# Swaps in a minibinder against a Roadblock/lc7 family protein

A leucine on a helix of the target, a Roadblock/lc7 family protein from *Marinobacter lipolyticus*, lay where the helices and first strand of a 72-residue minibinder converged. Beside that helix ran a target strand, which paired with the binder's own. Every structure and binding effect described here was computed, not measured.

Target sequence: MTDTAMAMGSALVAECTESLDTMLAETNGMIMGMIATSDGFVVASVTAPGRNVDPNRIAAMASSGHALGETVANELAHGKCNNVIIDTDQLSIVFLSVPDTDDSPLILGVAATKSVSLGTVLYGAKHCTKRISETVNTTV

Starting binder: SSIAKRLKAFLTALLENAKDDDVITIKLSASDIDDDKKFKALKKAFKELADDFKEQFNDSSKPSIIIISISS

Predicted complex (target, then binder):
Amino acid sequence: MTDTAMAMGSALVAECTESLDTMLAETNGMIMGMIATSDGFVVASVTAPGRNVDPNRIAAMASSGHALGETVANELAHGKCNNVIIDTDQLSIVFLSVPDTDDSPLILGVAATKSVSLGTVLYGAKHCTKRISETVNTTV
Amino acid sequence: SSIAKRLKAFLTALLENAKDDDVITIKLSASDIDDDKKFKALKKAFKELADDFKEQFNDSSKPSIIIISISS
């Protein structure tokens, strides 16, 4: 691993962390946000104060949810999966792909309390994926 | 079968964190769905797979309710 590759990896983590922090600050009721690779590795995660969420478990759901969504989209219309939503009595968890990362797919996962509407969560999450996509594609 | 494999992996990861008697709704949103017949068939297949999966985990007295919907 070269010094340049290490520096770019650290920059990606820092930029993802900043984007996640911004999303949580802008959207009350979000418990955590994380970025994972399509094979389930956590790139960055941010958790709201006083909350304890294991990002590795969310990353596993993100990876398998992404694979399911892509398989479904391929079967139906050669389209793409917009999002996968897990809606429980206690939490909403949303997975969205980061745009324009087909070579190294990145997935945003967000967990939020039921006090925030699903539409609000989706809006904040989508905005975050666009910021990360722009950062990833300009840093290279 | 590929969908069944992917769904099983997702549900396994999900249910590692689920509480007994949780109601869980899974929503998938996809663009460019242009065949309503295929869409309806896939929704039915997902419901059947979710029901089969629930029986695997909820053969005991502690069921989790899993509802899967697909939207465009």
């Amino acid at each position: 691993m070269t010094d340049t590759a290490m520096a770019m990896g650290s920059a990606l983590v820092a930029e993802c962390t900043e984007s996640l922090d911004t999303m949580l600050a802008e959207t009350n009721g979000m418990i955590m946000g994380m970025i994972a690779t399509s094979d389930g590795f956590v790139v960055a995660s941010v958790t709201a104060p006083g909350r304890n969420v294991d990002p590795n478990r969310i990353a596993a759901m993100a990876s398998s949810g992404h694979a399911l969504g892509e398989t479904v989209a391929n079967e139906l219309a050669h389209g793409k999966c917009n999002n996968v939503i897990i809606d429980t009595d206690q939490l909403s968890i949303v997975f969205l792909s980061v745009p324009d990362t087909d070579d190294s797919p990145l997935i945003l996962g967000v967990a939020a309390t039921k006090s925030v509407s699903l539409g609000t969560v989706l809006y904040g999450a989508k905005h975050c994926t666009k910021r990360i996509s722009e950062t990833v594609n300009t840093t290279v | 079968s590929s969908i069944a494999k992917r769904l099983k992996a997702f549900l396994t990861a999900l249910l590692e964190n689920a509480k007994d008697d949780d109601v869980i709704t899974i929503k998938l949103s996809a663009s460019d769905i242009d065949d309503d017949k295929k869409f309806k068939a896939l929704k039915k297949a997902f419901k059947e797979l979710a029901d089969d999966f629930k029986e695997q985990f909820n053969d005991s007295s502690k069921p989790s309710i899993i509802i899967i919907s697909i939207s465009s």

All swaps were made in the binder. Each design was built on the running best, initially the starting binder, and compared with it.

## 1. Positions 10, 17 and 34

The swaps were phenylalanine 10 to valine, asparagine 17 to tryptophan and aspartate 34 to tryptophan. Phe10, in the first helix, lay against target Met61, Ser64, Gly65, Leu68, Val84 and Ile86. Asn17 met target Arg57, and loop residue Asp34 grazed target Leu76 and Ala77.

The design was predicted to bind worse, with no reliable placement on the target. Valine probably could not fill the ring's space, although either tryptophan may have contributed.

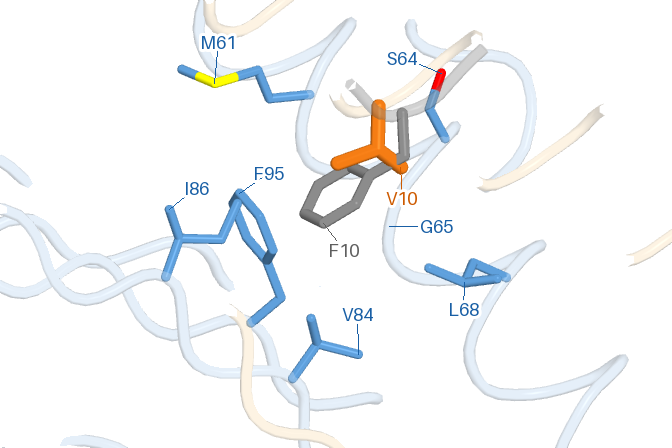
Phenylalanine 10 to valine, with the old side chain gray, the new one orange and target residues, including Met61, Leu68 and Ile86, blue. Here and below, any dashes link polar atoms that lie close in one sampled model; the text goes by what most predictions agree on, which may be fewer bonds.

## 2. Position 13

Alanine 13 to asparagine altered a first-helix residue that brushed target Ala60, Met61 and Ser64. Predicted binding was reduced, and the binder's position became uncertain. A larger, polar side chain may fit poorly so close to the target helix.

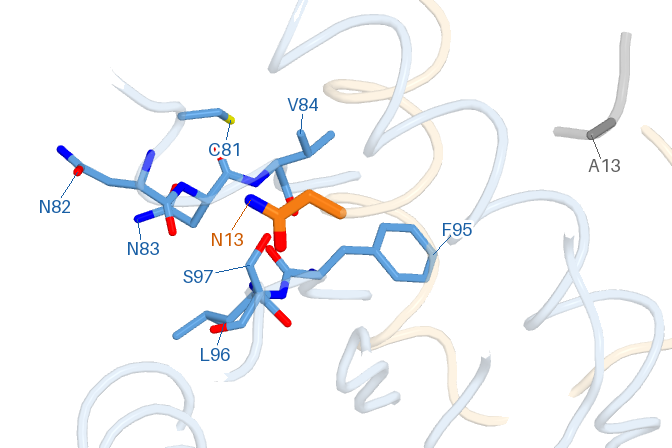
Alanine 13 to asparagine, overlaid on the earlier pose, with target Cys81, Asn83 and Val84.

## 3. Position 6

Arginine 6 to phenylalanine replaced a first-helix side chain that lay along target Ala67, Leu68 and Thr71 and hydrogen-bonded to the threonine. The swap was predicted to be damaging, and no dependable complex emerged. A rigid ring presumably could not reproduce arginine's flexible reach or polar tip.

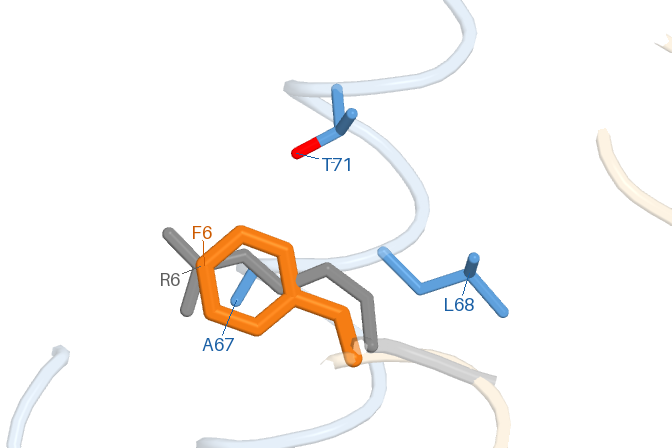
Arginine 6 to phenylalanine beside target Ala67, Leu68 and Thr71.

## 4. Position 2

Serine 2 to isoleucine changed a residue near the start of the first helix that just reached target Thr71. Predicted binding was essentially unchanged, and the swap was not kept. Isoleucine rested against Thr71, but this peripheral contact apparently added little.

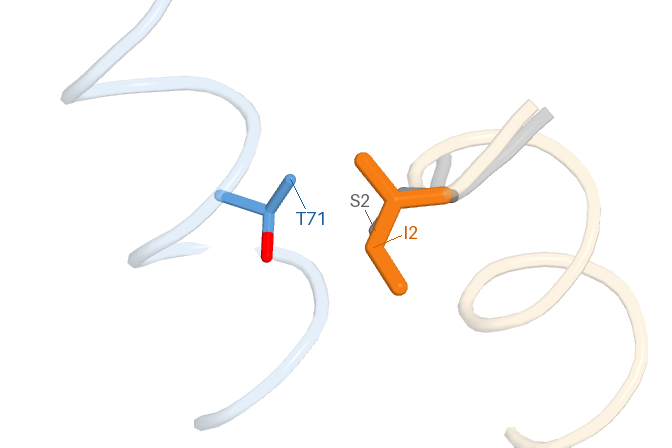
Serine 2 to isoleucine beside target Thr71.

## 5. Position 25

Threonine 25 to isoleucine fell in the first strand, where the backbone hydrogen-bonded to that of target Asp87. The design was predicted to bind better and became the running best.

The backbone bond remained. Binder Asn17 gained contact with target Met61 and binder Asp21 a hydrogen bond to target Thr88, although binder Phe10 lost target Val84 and binder Lys19 approached the like-charged target Arg57. Isoleucine suits strands and may have settled this stretch against the target.

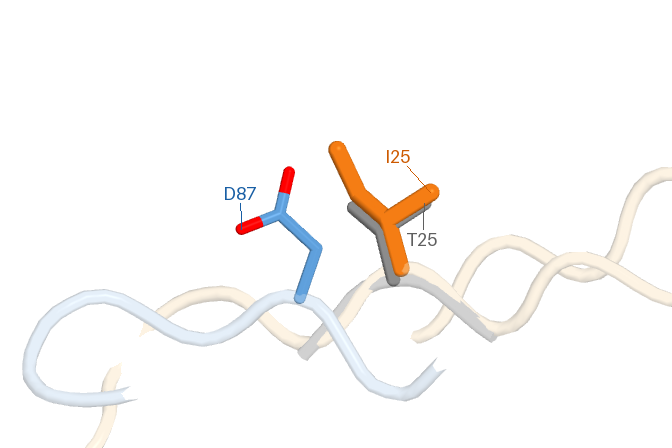
Threonine 25 to isoleucine beside target Asp87.

## 6. Position 33

Isoleucine 33 to valine shortened a loop side chain that rested on target Leu76. This was predicted to diminish binding greatly, leaving no convincing pose. The missing carbon may have been needed to reach Leu76 or support the loop, though the contacts hardly explained so large an effect.

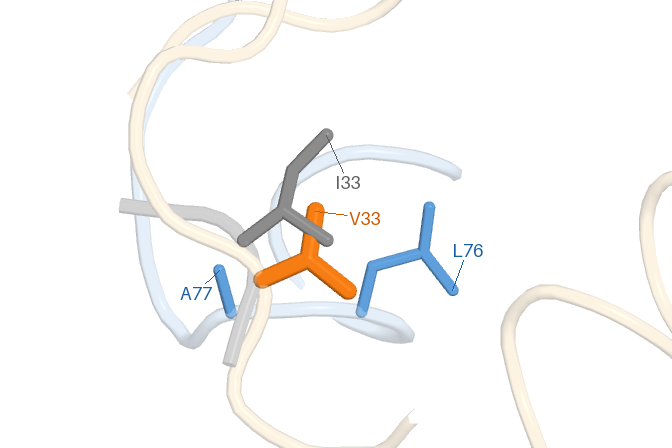
Isoleucine 33 to valine near target Leu76 and Ala77.

## 7. Positions 29 and 54

Serine 29 to glycine accompanied lysine 54 to alanine. Ser29, in the first strand, paired with the backbone of target Asn82 and Asn83 and also hydrogen-bonded to Asn82. Lys54, in the second helix, had no lasting target contact.

Predicted binding was reduced. The binder adopted a different pose, in which neither new residue held a steady contact. The shift could not be assigned to either swap alone.

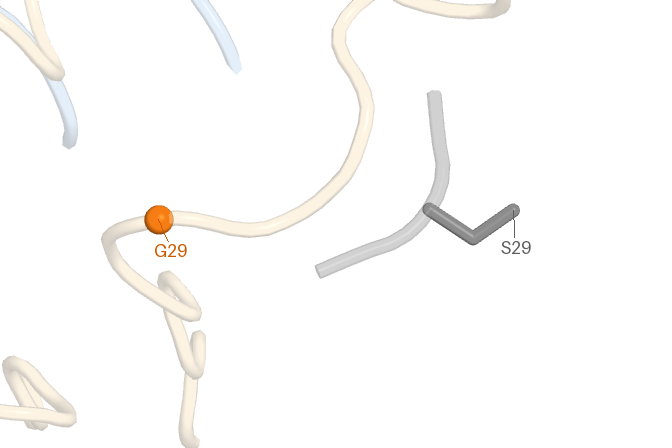
Serine 29 to glycine, with the old binder overlaid on the new pose and no target residue near enough to draw.

## 8. Positions 9 and 30

Alanine 9 to leucine was combined with alanine 30 to phenylalanine. Ala9, in the first helix, skimmed target Ser64, while strand residue Ala30 touched target Ala73. The pair was predicted to boost binding greatly, and both entered the running best.

Leu9 still only skimmed Ser64, whereas Phe30 spread across target Gly69, Val72, Ala73, Lys80 and Cys81. Binder Ile26 also gained target Ile86, and binder Ile3 shifted from target Thr71 and Glu75 to Val72. The ring probably filled room beside the small glycine and alanine, between the target's helix and strand, although it was not tested alone.

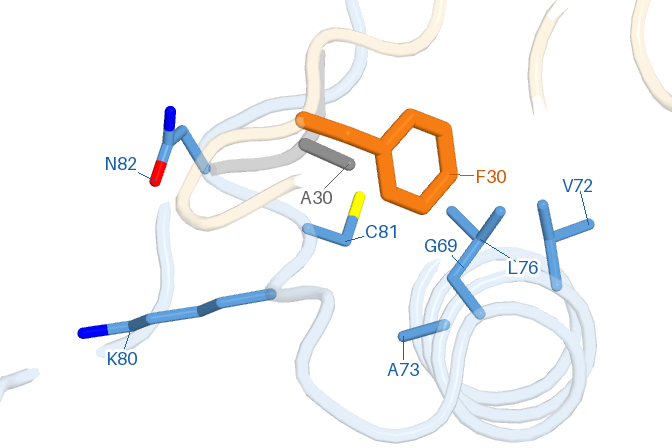
Alanine 30 to phenylalanine among target Gly69, Val72, Ala73, Lys80 and Cys81.

## 9. Positions 6 and 31

The swaps were arginine 6 to tyrosine and serine 31 to tyrosine. Arg6 lay along target Ala67, Leu68 and Thr71. Strand residue Ser31 paired with the backbone of target Lys80 and hydrogen-bonded to target Asn82.

The design was predicted to bind far worse. Tyr6 lost Thr71, and Tyr31 kept the backbone pairing but exchanged the Asn82 bond for packing against Lys80 and Asn82. Binder Phe10 lost Leu68, and binder Val23 its backbone bond to target Asp89, suggesting that the added bulk disturbed the wider fit.

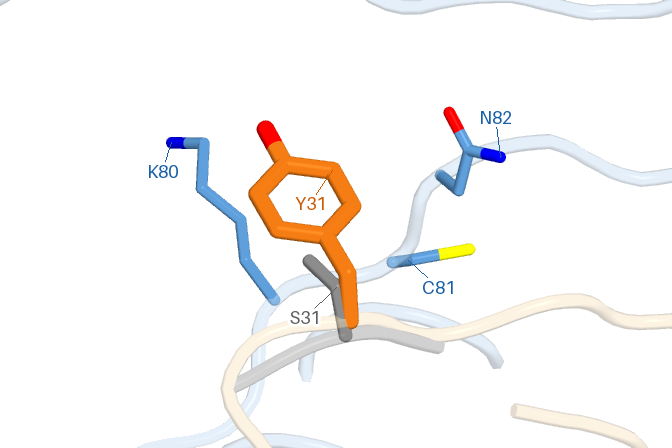
Serine 31 to tyrosine beside target Lys80, Cys81 and Asn82.

## 10. Positions 28 and 38

Leucine 28 to isoleucine came with lysine 38 to alanine. Strand residue Leu28 bridged target Leu68 and Val84, and Lys38, in the second helix, hydrogen-bonded to the backbone of target Glu75.

Together they were predicted to be damaging. Ile28 kept Val84 but lost Leu68, perhaps because it branches nearer the backbone. Ala38 could not make the hydrogen bond and only grazed target Leu76. Either loss could have mattered.

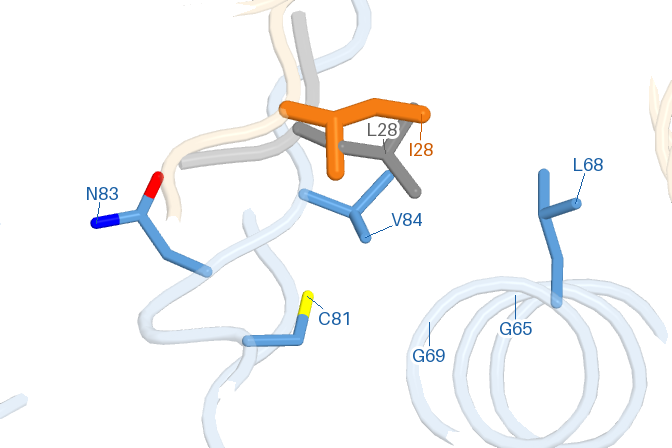
Leucine 28 to isoleucine near target Leu68 and Val84.

## 11. Position 22

Aspartate 22 to lysine reversed the charge of a loop residue whose backbone hydrogen-bonded to target Asp89. The swap was predicted to be tolerated, without clear gain, and was not carried forward. Lysine kept the bond and formed no salt bridge, which suggested that the backbone did the work here.

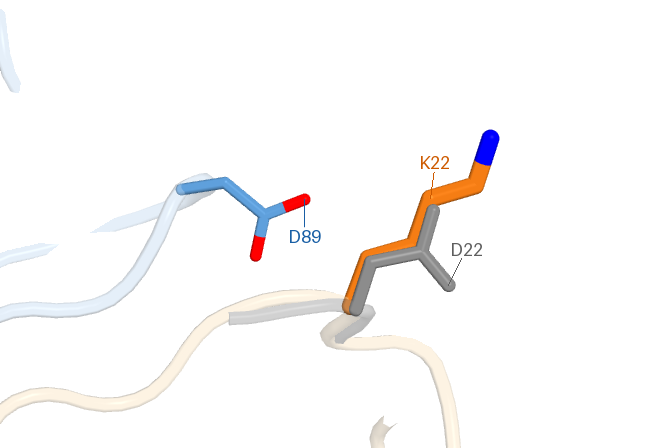
Aspartate 22 to lysine beside target Asp89.

## 12. Positions 29, 30 and 32

This design combined serine 29 to glycine, phenylalanine 30 to leucine and aspartate 32 to glycine. Ser29 paired with target Asn82 and Asn83, Phe30 spanned the target's helix and strand, and loop residue Asp32 brushed target His78, Gly79 and Lys80.

It was predicted to bind worse. Gly29 preserved the pairing and Gly32 stayed marginal, but Leu30 retained only target Cys81. Loss of the ring's broad contact was the likeliest cause, though two glycines may also have loosened the chain.

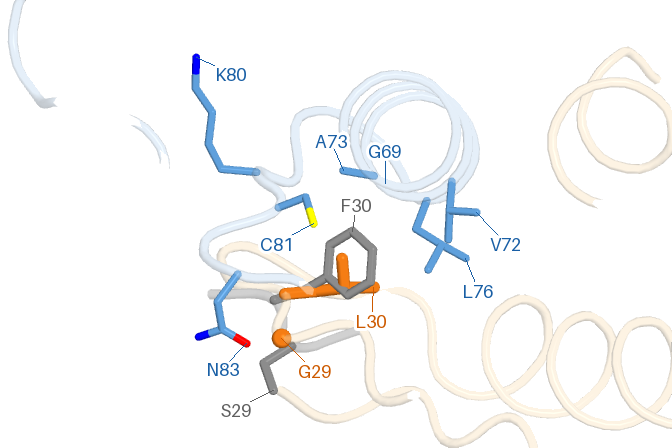
Phenylalanine 30 to leucine and serine 29 to glycine, with target Val72, Ala73, Cys81 and Asn83.

## 13. Position 6

Arginine 6 to tyrosine was tested alone, replacing the side chain along target Ala67, Leu68 and Thr71. Predicted binding was reduced, though less severely than in design 9.

Tyr6 again missed Thr71, while binder Phe10 lost Leu68 and binder Val23 its bond to target Asp89. As with phenylalanine, a ring seemed ill suited here. The milder outcome implied that Tyr31 had added a cost of its own in design 9.

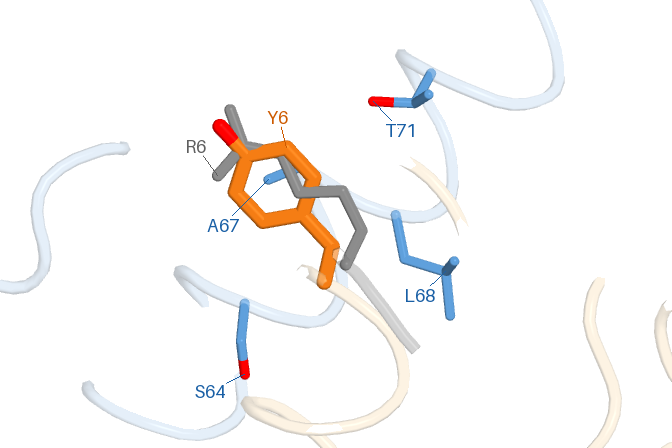
Arginine 6 to tyrosine beside target Ser64, Ala67, Leu68 and Thr71.

## 14. Positions 26, 29 and 46

The swaps were isoleucine 26 to tryptophan, serine 29 to tyrosine and phenylalanine 46 to tyrosine. In the strand, Ile26 touched target Ile86 and Ser29 paired with target Asn82 and Asn83. Phe46, in the second helix, lay on target Leu68 and Val72.

Predicted binding was sharply reduced, and the binder could not be placed reliably. Crowding along the strand or a hydroxyl against nonpolar surface were plausible but inseparable causes.

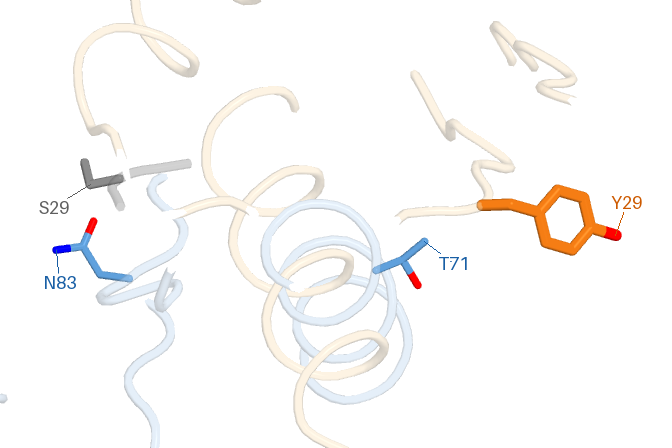
Serine 29 to tyrosine, overlaid on the earlier pose, with target Thr71 and Asn83.

## 15. Positions 7, 25 and 27

Leucine 7 to glycine was joined by isoleucine 25 to valine and lysine 27 to arginine. Leu7, in the first helix, contacted target Leu68, while the backbones of Ile25 and Lys27 paired with target Asp87 and Ile85, respectively.

The combination was predicted to diminish binding. Both pairings survived and Arg27 formed a salt bridge with Asp87, but Gly7 scarcely reached Leu68, and binder Phe39 lost target Leu76. Glycine removes nonpolar surface and tends to destabilize helices, making it the main suspect.

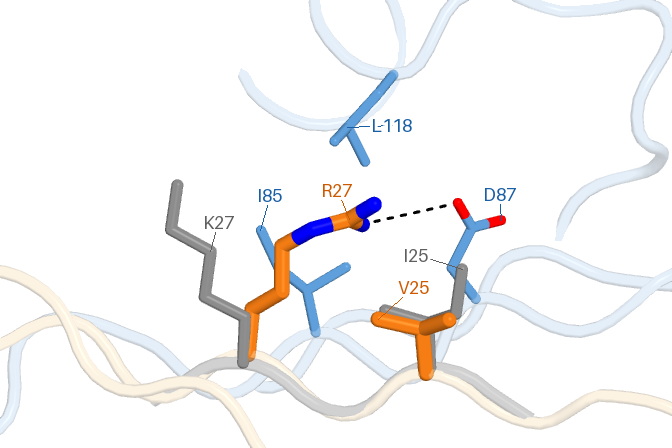
Lysine 27 to arginine and isoleucine 25 to valine, with target Ile85, Asp87 and Leu118.

## 16. Position 16

Glutamate 16 to arginine reversed a first-helix charge that lay just within reach of target Arg57. Predicted binding stayed about the same, and the running best stood. Arg16 made no persistent target contact, so charge here probably counted for little.

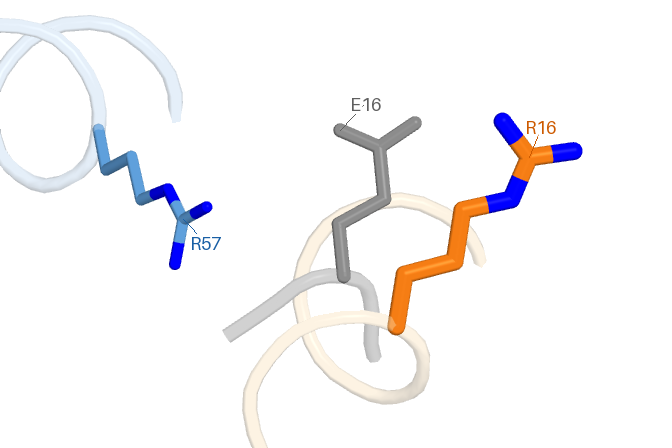
Glutamate 16 to arginine near target Arg57.

## 17. Position 14

Leucine 14 to methionine changed a first-helix residue nestled against target Met61 and Ile86. The swap was predicted to be tolerated but offered no advantage and was dropped. Methionine, similarly sized and nonpolar, kept both contacts, although binder Ile33 lost target Leu76.

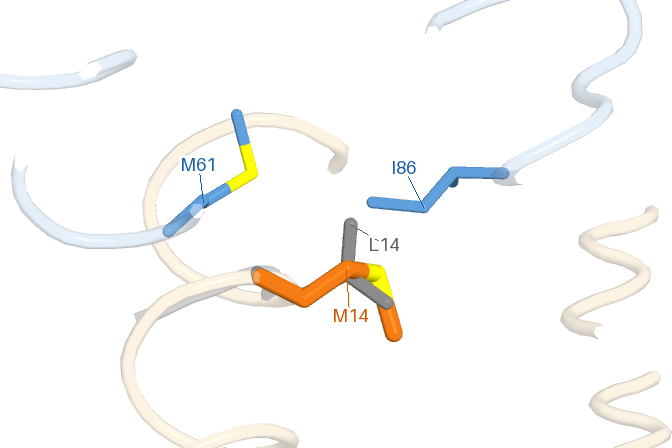
Leucine 14 to methionine against target Met61 and Ile86.

## 18. Positions 18, 29 and 72

The swaps were alanine 18 to leucine, serine 29 to glycine and serine 72 to asparagine. Ala18 and Ser72, both in loops, had no steady target contact, while Ser29 paired with target Asn82 and Asn83. The set was predicted to be advantageous and was carried forward.

Leu18 reached target Met61, Gly29 kept the pairing, and Asn72 made no lasting contact. The backbones of binder Phe10 and Asn17 gained hydrogen bonds to target Ser64 and Arg57, respectively, although binder Phe30 lost target Ala73. Covering Met61 was the most plausible benefit, but no swap was isolated. Glycine 29, also present in designs 7 and 12, was evidently compatible with the pairing.

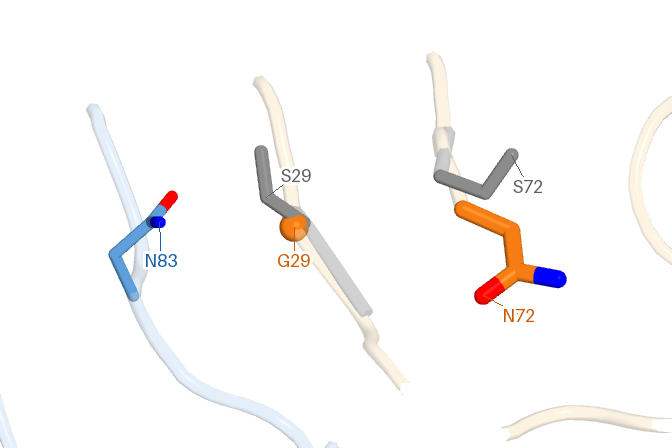
Serine 29 to glycine and serine 72 to asparagine, with target Asn83.

## What the target wants

Design 18 was the best overall, with a confidently modelled interface, and was predicted to bind far better than the start. It carried Leu9, Leu18, Ile25, Gly29, Phe30 and Asn72.

Final binder: SSIAKRLKLFLTALLENLKDDDVIIIKLGFSDIDDDKKFKALKKAFKELADDFKEQFNDSSKPSIIIISISN

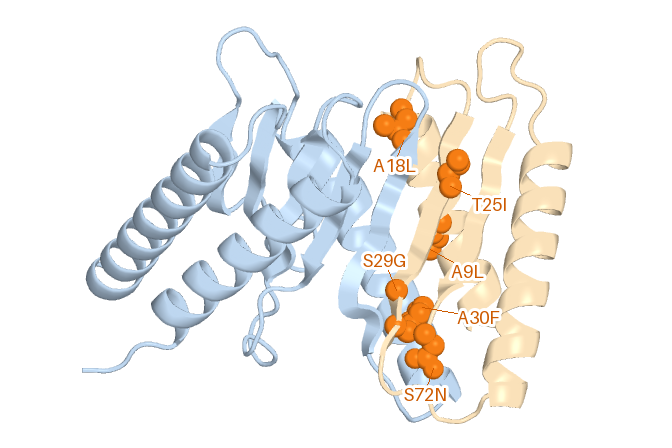
The final complex, with the target pale blue, the binder pale orange and side chains that differ from the start as orange spheres.

The predictions favored a binder strand paired with the target backbone between Lys80 and Asp89, with isoleucine at position 25 and small residues at 29 and 31. Beside it, they favored nonpolar cover of the target helix: phenylalanine at 30 near Gly69 and Val72, Phe10 over Gly65, and Leu7, Leu28 and Phe46 around Leu68. Leucine or methionine at 14 and leucine at 18 suited target Met61, and Ile33 suited target Leu76. Several of these preferences rested on combined swaps.

Single swaps argued against a ring in place of binder Arg6, asparagine at 13 and valine at 33. Combined swaps cautioned against shrinking binder positions 7, 10 or 30 and against bulky aromatics at 26, 29 or 31. Extra nonpolar contact at 2 and charge reversals at 16 or 22 brought no clear predicted gain.